Editing a minibinder against a DUF6950 domain protein

The target is a DUF6950 domain-containing protein from a marine sediment metagenome, and the sequence used here may be just one domain of it. Its binding site is a largely helical hydrophobic patch bordered by charged residues, mostly acidic.

Target sequence: MKSFVNPKRFEDWTIRLDAYLIWVQEESFSWGSNDCVLFACNVVHELTGTDLAKKFRGKYHTKAGAYSALKKFAGGGLEALAVKIAAQYEMEEVPVRMAQRGDIVLLEATEGPTLAIVCLDGVNVTAPGPTGLVRWPVDKGSRAWRVG

Starting minibinder, 80 residues: SEEEDLRLEKEEIEGLSKEEALKFLRKKAEEVKGEARKRIWKRVLRHYDRLEEAFPELSNKEIARIVLRNLKRAIEEARQ

In silico complex, binder last:
Amino acid sequence: MKSFVNPKRFEDWTIRLDAYLIWVQEESFSWGSNDCVLFACNVVHELTGTDLAKKFRGKYHTKAGAYSALKKFAGGGLEALAVKIAAQYEMEEVPVRMAQRGDIVLLEATEGPTLAIVCLDGVNVTAPGPTGLVRWPVDKGSRAWRVG
Amino acid sequence: SEEEDLRLEKEEIEGLSKEEALKFLRKKAEEVKGEARKRIWKRVLRHYDRLEEAFPELSNKEIARIVLRNLKRAIEEARQ
């Protein structure tokens, strides 16, 4: 067993979600820590205890390194990585309009594609920007995956 | 010393009232030396305060556990 376990949410996942979003509210985007991939993975880890990024966390610290890691681990860009992770962890893809609080949503942000997380308001997604978390309406996403 | 300045045991905070916990965290942020360590304690203090505001129903013990986990995260980030 033991290679891939579908992430399951803790009973108090709503508190964990909002507490983490508060903790990183003012954290700038940073390649290799709080970026277009790892932010969402950090949130999923808070909600479930599962680190979707365990195979590639710590393997890059720059923009160029991030794109090299995406090519290495997914054979493509961010969308390819999301699809591969979802398949490995048996995460269900859902229509974007059906994404729920704490789910992952792929969208095109100002600085490129990003994996964002549906906020507790259920109508916005969030991801890191230059000076902290930025929000978009969930319907700006292109694909979504159920967490837990 | 340096590691001791960033250390917080759950026993030091979990038994406090919310007022006492905030006062304790303020004191840590004021007394610790070094700008990097002060930033960490100020962030922890702010986190406690925002959690209390967002979740008034949580006890000090519950908030403290969240804060301790994030303090450990901040320490690990500072070492990298």

All structures and binding outcomes described here come from computation, not measurement.

The binder covers target Ile15, Ala19, Ile22 and Trp23 with helix 3, helix 4 and the loop between them, while its arginines pair with target Glu26, Glu27 and Glu46. Each variant is compared with the parent sequence, meaning the best design so far.

The first edit is Phe55→Leu, in the binder's loop, where phenylalanine rests against target Ile15 and Asp18. The variant is predicted to associate more readily than the parent sequence, and the edit is carried forward. Leucine only grazes those residues, so the contacts do not explain the gain.

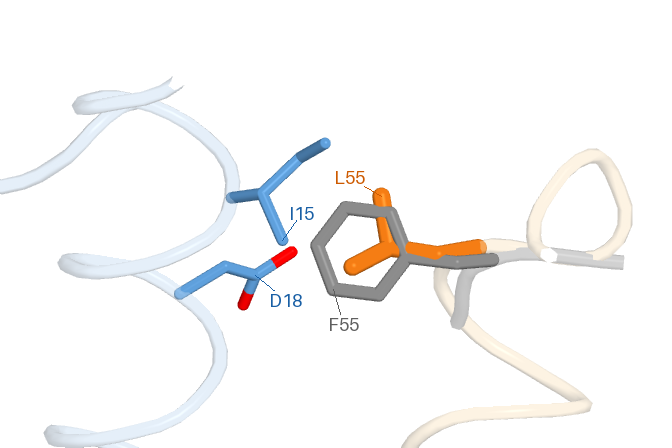
Phe55→Leu beside target Ile15 and Asp18, with the old side chain gray, the new one orange and target residues blue. The close-ups each come from a single predicted structure, whose polar contacts are dashed; the description keeps to bonds found in a majority of the models.

Arg43→Ser changes a helix 3 residue that lies against target Trp23, hydrogen-bonds to its backbone and forms a salt bridge with target Glu27. In the prediction it underperforms the parent sequence by a wide margin and is dropped. No reliable bound arrangement emerges, probably because serine is too short for those contacts and lacks the charge.

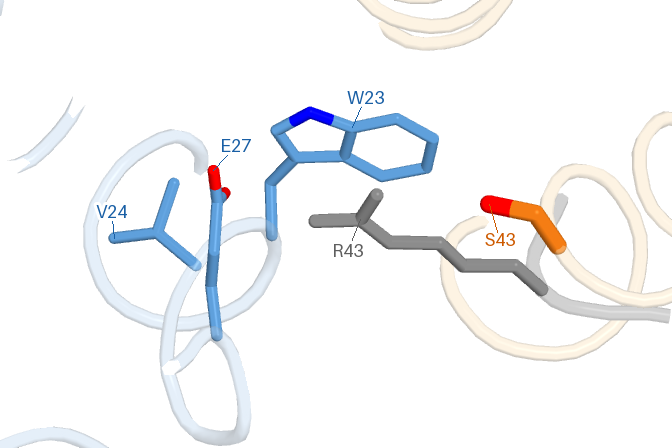
Arg43→Ser laid onto the parent's pose, with target Trp23, Val24 and Glu27.

Arg43→Tyr replaces the same link to target Trp23 and Glu27 with an aromatic side chain. This variant is predicted to bind far worse, so arginine stays. The binder cannot be placed with confidence, which suggests that bulk is no substitute for arginine's charged, hydrogen-bonding tip.

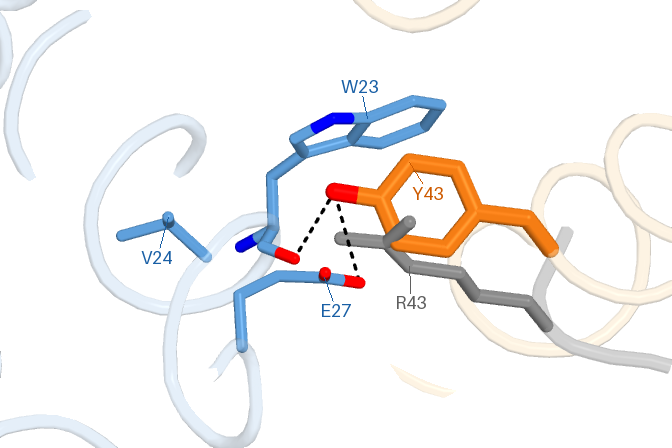
Arg43→Tyr with target Trp23, Val24 and Glu27.

Ala74→Tyr enlarges a helix 4 residue that sits against target Trp23. The variant is expected to associate far less readily than the parent sequence and is set aside. Its pose is uncertain, but a plausible reason is that a tyrosine ring crowds the space the tryptophan occupies.

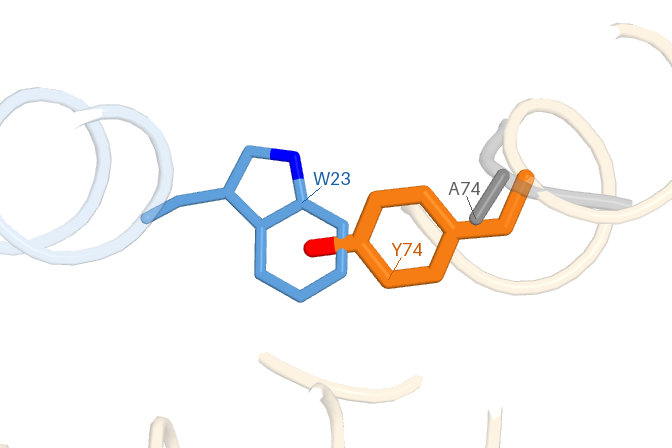
Ala74→Tyr laid onto the parent's pose, with target Trp23.

Leu58→Met + Arg73→Asn alters both the loop, where leucine touches target Ile15, and helix 4, where arginine leans on target Tyr20 and pairs with Glu46. Computed performance falls far below that of the parent sequence, and neither edit is kept. There is no dependable pose to inspect, and the damage cannot be assigned to either edit alone.

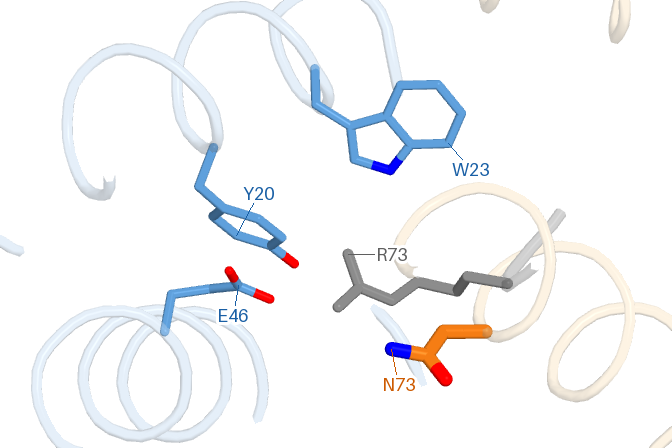
Arg73→Asn with target Tyr20, Trp23 and Glu46.

Arg46→Leu + His47→Leu edits neighbors on helix 3. In this parent, the arginine only brushes target Glu26, while the histidine covers target Ala19, Ile22 and Trp23. Predicted binding is far worse, and the pair is discarded. Leu47 reaches the same patch, but Leu46 has no lasting contact. Elsewhere, binder Arg50 loses its salt bridge to target Glu26, and binder Ile66 leaves target Ala19. Weaker charge pairing, the loss of a flat ring at position 47, or both may be responsible.

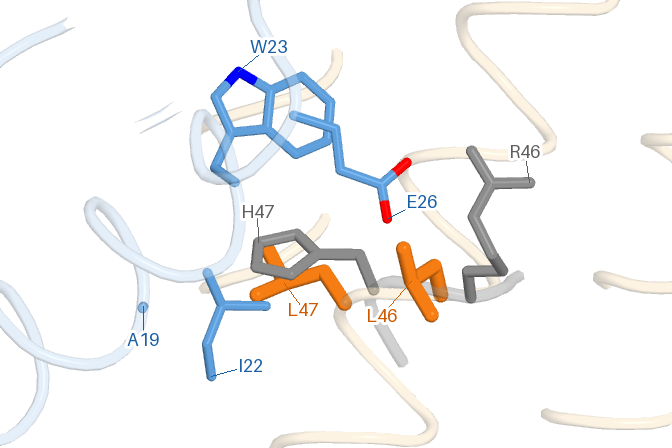
Arg46→Leu + His47→Leu with target Ala19, Ile22, Trp23 and Glu26.

Leu58→Ile swaps the loop residue lying on target Ile15 for its isomer. The variant is modelled as associating less readily, so leucine remains. Isoleucine makes only glancing contact with Ile15, and binder Arg73 now sits near the like-charged target Arg57. Branching closer to the backbone may fit this loop less well, and repulsion could add to the cost.

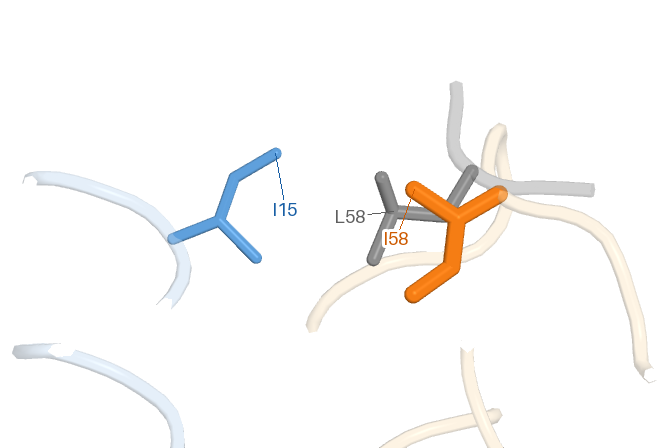
Leu58→Ile with target Ile15.

Arg50→Lys changes a helix 3 residue that rests on target Ile22 and forms a salt bridge with Glu26. It roughly matches the parent sequence in the prediction and is not adopted. Lysine preserves both interactions, suggesting that a long aliphatic stem with a positive tip is sufficient here.

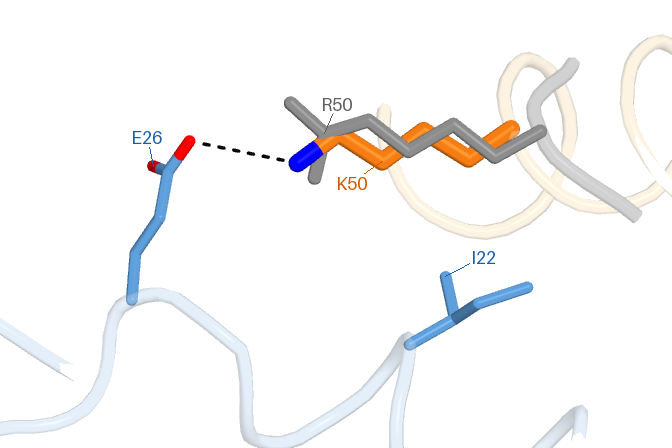
Arg50→Lys with target Ile22 and Glu26.

Leu58→Asp puts a negative charge where the loop meets target Ile15. The variant is predicted to bind worse, and the parent sequence stands. Aspartate finds no stable partner and the binder shifts, with its Arg69 no longer near target Arg16. A short, charged side chain is probably a poor neighbor for this hydrophobic spot.

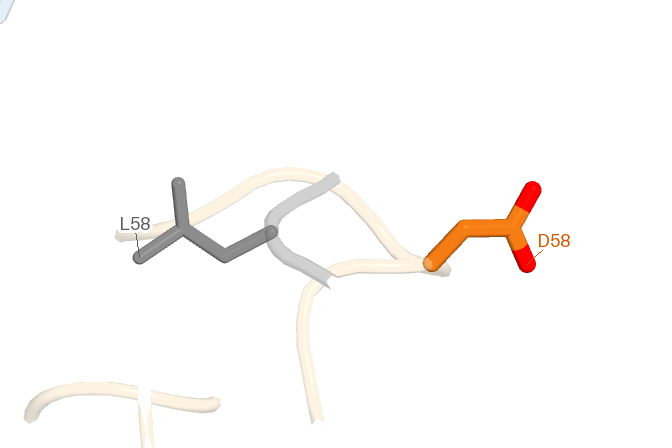
Leu58→Asp, with the parent binder laid onto the new pose and no target residue close enough to draw.

His47→Phe + Asn70→Gln edits the helix 3 histidine over target Ala19, Ile22 and Trp23, along with a helix 4 asparagine that also touches Trp23. The variant is expected to associate more readily and becomes the parent sequence. Phe47 covers the same patch, and Gln70 stays against Trp23 while adding hydrogen bonds to it and to target Glu46. Binder Ile66 loses contact with target Ala19. A nonpolar ring plausibly suits the patch, and glutamine's extra methylene may bring its amide within bonding reach, but neither edit can be credited separately.

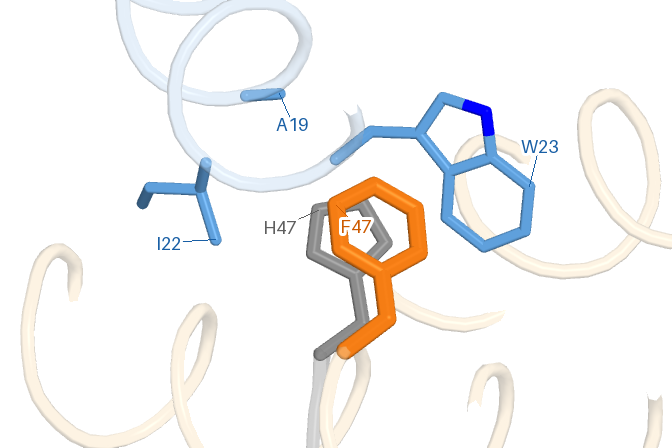
His47→Phe with target Ala19, Ile22 and Trp23.

Arg69→Ile removes a helix 4 charge that pairs with target Glu46 but also lies near the positive target Arg16. It is computed to underperform the parent sequence and is dropped. Isoleucine makes no persistent contact, so the salt bridge seems to be worth more than relief from the repulsion.

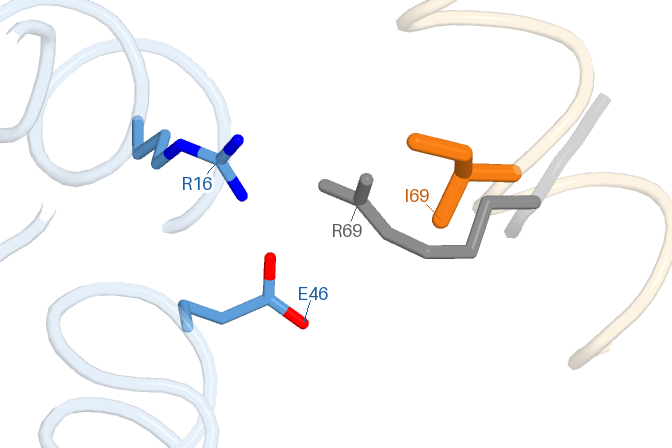
Arg69→Ile with target Arg16 and Glu46.

Lys38→Glu reverses the charge of a helix 3 residue that has no regular contact with the target. Predicted binding improves, and the edit joins the parent sequence. Glutamate does not engage the target either, so contacts offer no explanation. An effect on the binder's own helix or charge balance is possible.

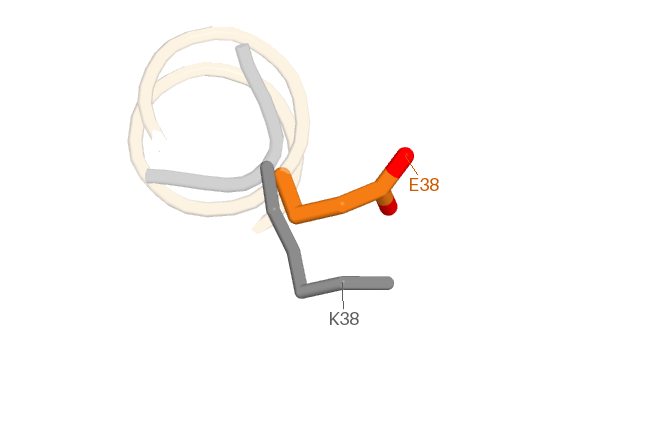
Lys38→Glu, with no target residue close enough to draw.

Arg73→Gln neutralizes the other helix 4 arginine paired with target Glu46. The variant is modelled as associating about as readily as the parent sequence, which is retained. Glutamine holds no steady contact, so this salt bridge appears dispensable, perhaps because binder Arg69 and Gln70 can still satisfy Glu46.

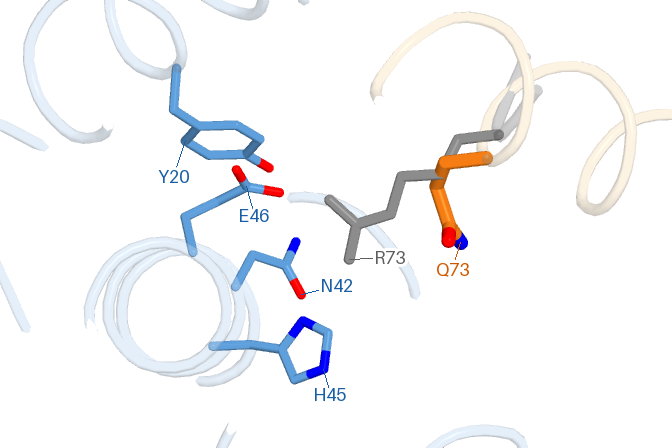
Arg73→Gln with target Tyr20, Asn42, His45 and Glu46.

Arg46→Gln + Leu55→Thr replaces a helix 3 arginine, salt-bridged to target Glu26 in this parent, and the loop leucine that skims target Ile15 and Asp18. The pair underperforms the parent sequence in the prediction and is not kept. Gln46 just reaches Glu26, and Thr55 retains only a light touch on Asp18. The cost could come from the lost charge pair, the smaller hydrophobic surface in the loop, or both.

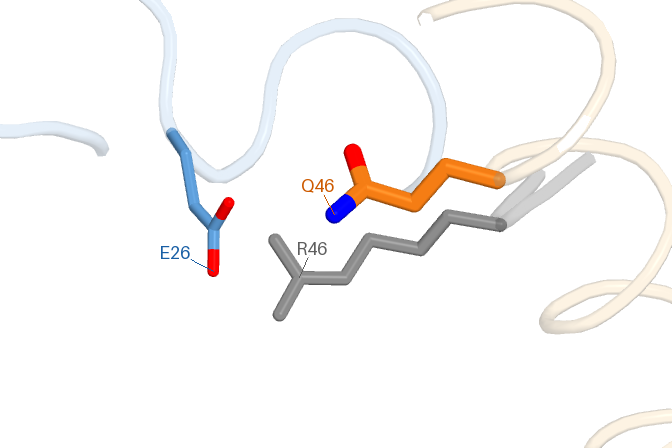
Arg46→Gln with target Glu26.

Arg46→Thr + Leu58→Gln changes the same partner of target Glu26, together with the loop leucine on target Ile15. The variant is predicted to bind about equally well, and the parent sequence stays. Thr46 has no consistent contact, and Gln58 only brushes Ile15. Unless the edits offset each other, neither original contact is essential. The contacts do not explain why position 58 accepts glutamine here after isoleucine fares worse in an earlier parent.

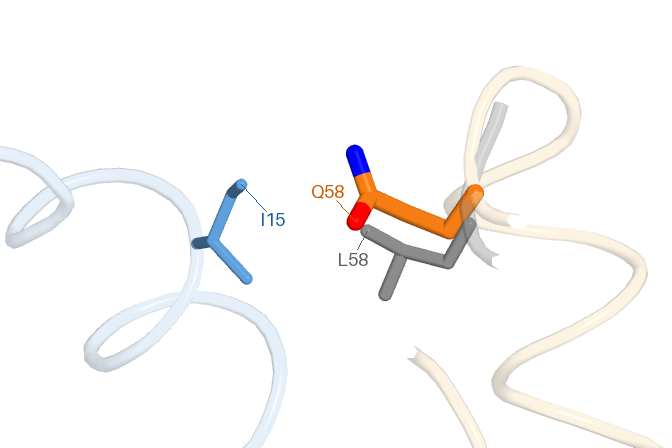
Leu58→Gln with target Ile15.

Arg43→Glu reverses the charge of the helix 3 residue that engages target Trp23 and Glu27. The variant is expected to associate far less readily and is discarded. Glutamate still lies against Trp23, but the backbone hydrogen bond and salt bridge are gone, and Glu27 may repel it. As with serine and tyrosine, the likely problem is the loss of a long, positive hydrogen-bond donor.

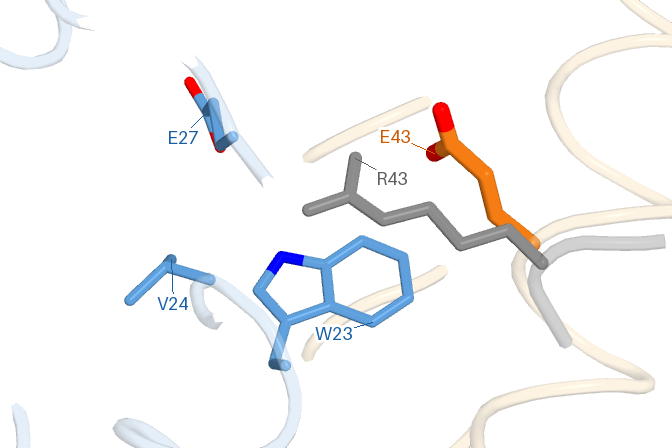
Arg43→Glu with target Trp23, Val24 and Glu27.

The best design overall carries Lys38→Glu + His47→Phe + Phe55→Leu + Asn70→Gln. It is predicted to bind far better than the starting design, with a confidently modelled interface.

Final sequence: SEEEDLRLEKEEIEGLSKEEALKFLRKKAEEVKGEARERIWKRVLRFYDRLEEALPELSNKEIARIVLRQLKRAIEEARQ

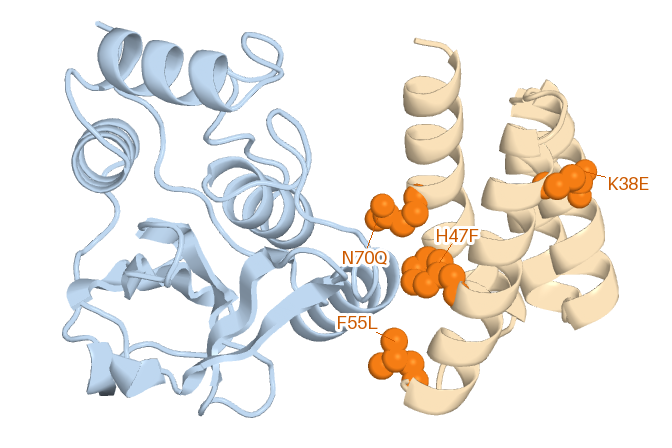
The whole final complex, with the target pale blue, the binder pale orange and side chains that differ from the start as orange spheres.

The predictions favor a binder built around target Trp23 and the neighboring Ala19 and Ile22. The clearest requirement is binder Arg43, which combines packing, a backbone hydrogen bond and a salt bridge to target Glu27. An aromatic Phe47 over the patch and Gln70, which in the final design touches target Tyr20 and Trp23 and hydrogen-bonds to Glu46, are favored as a pair. Binder Leu51 also covers target Ala19, though it is untested.

At the acidic border, the predictions favor arginine or lysine at binder position 50, facing target Glu26, and arginine at 69, facing target Glu46. The charges at binder positions 46 and 73 appear more negotiable. Leucine serves well at loop positions 55 and 58, and glutamate is preferred to lysine at 38, away from the interface. The predictions argue against serine, tyrosine or glutamate at 43, a bulky tyrosine at 74, isoleucine at 69, and isoleucine or aspartate at 58. They also disfavor the combinations Arg46→Leu + His47→Leu, Leu58→Met + Arg73→Asn and Arg46→Gln + Leu55→Thr.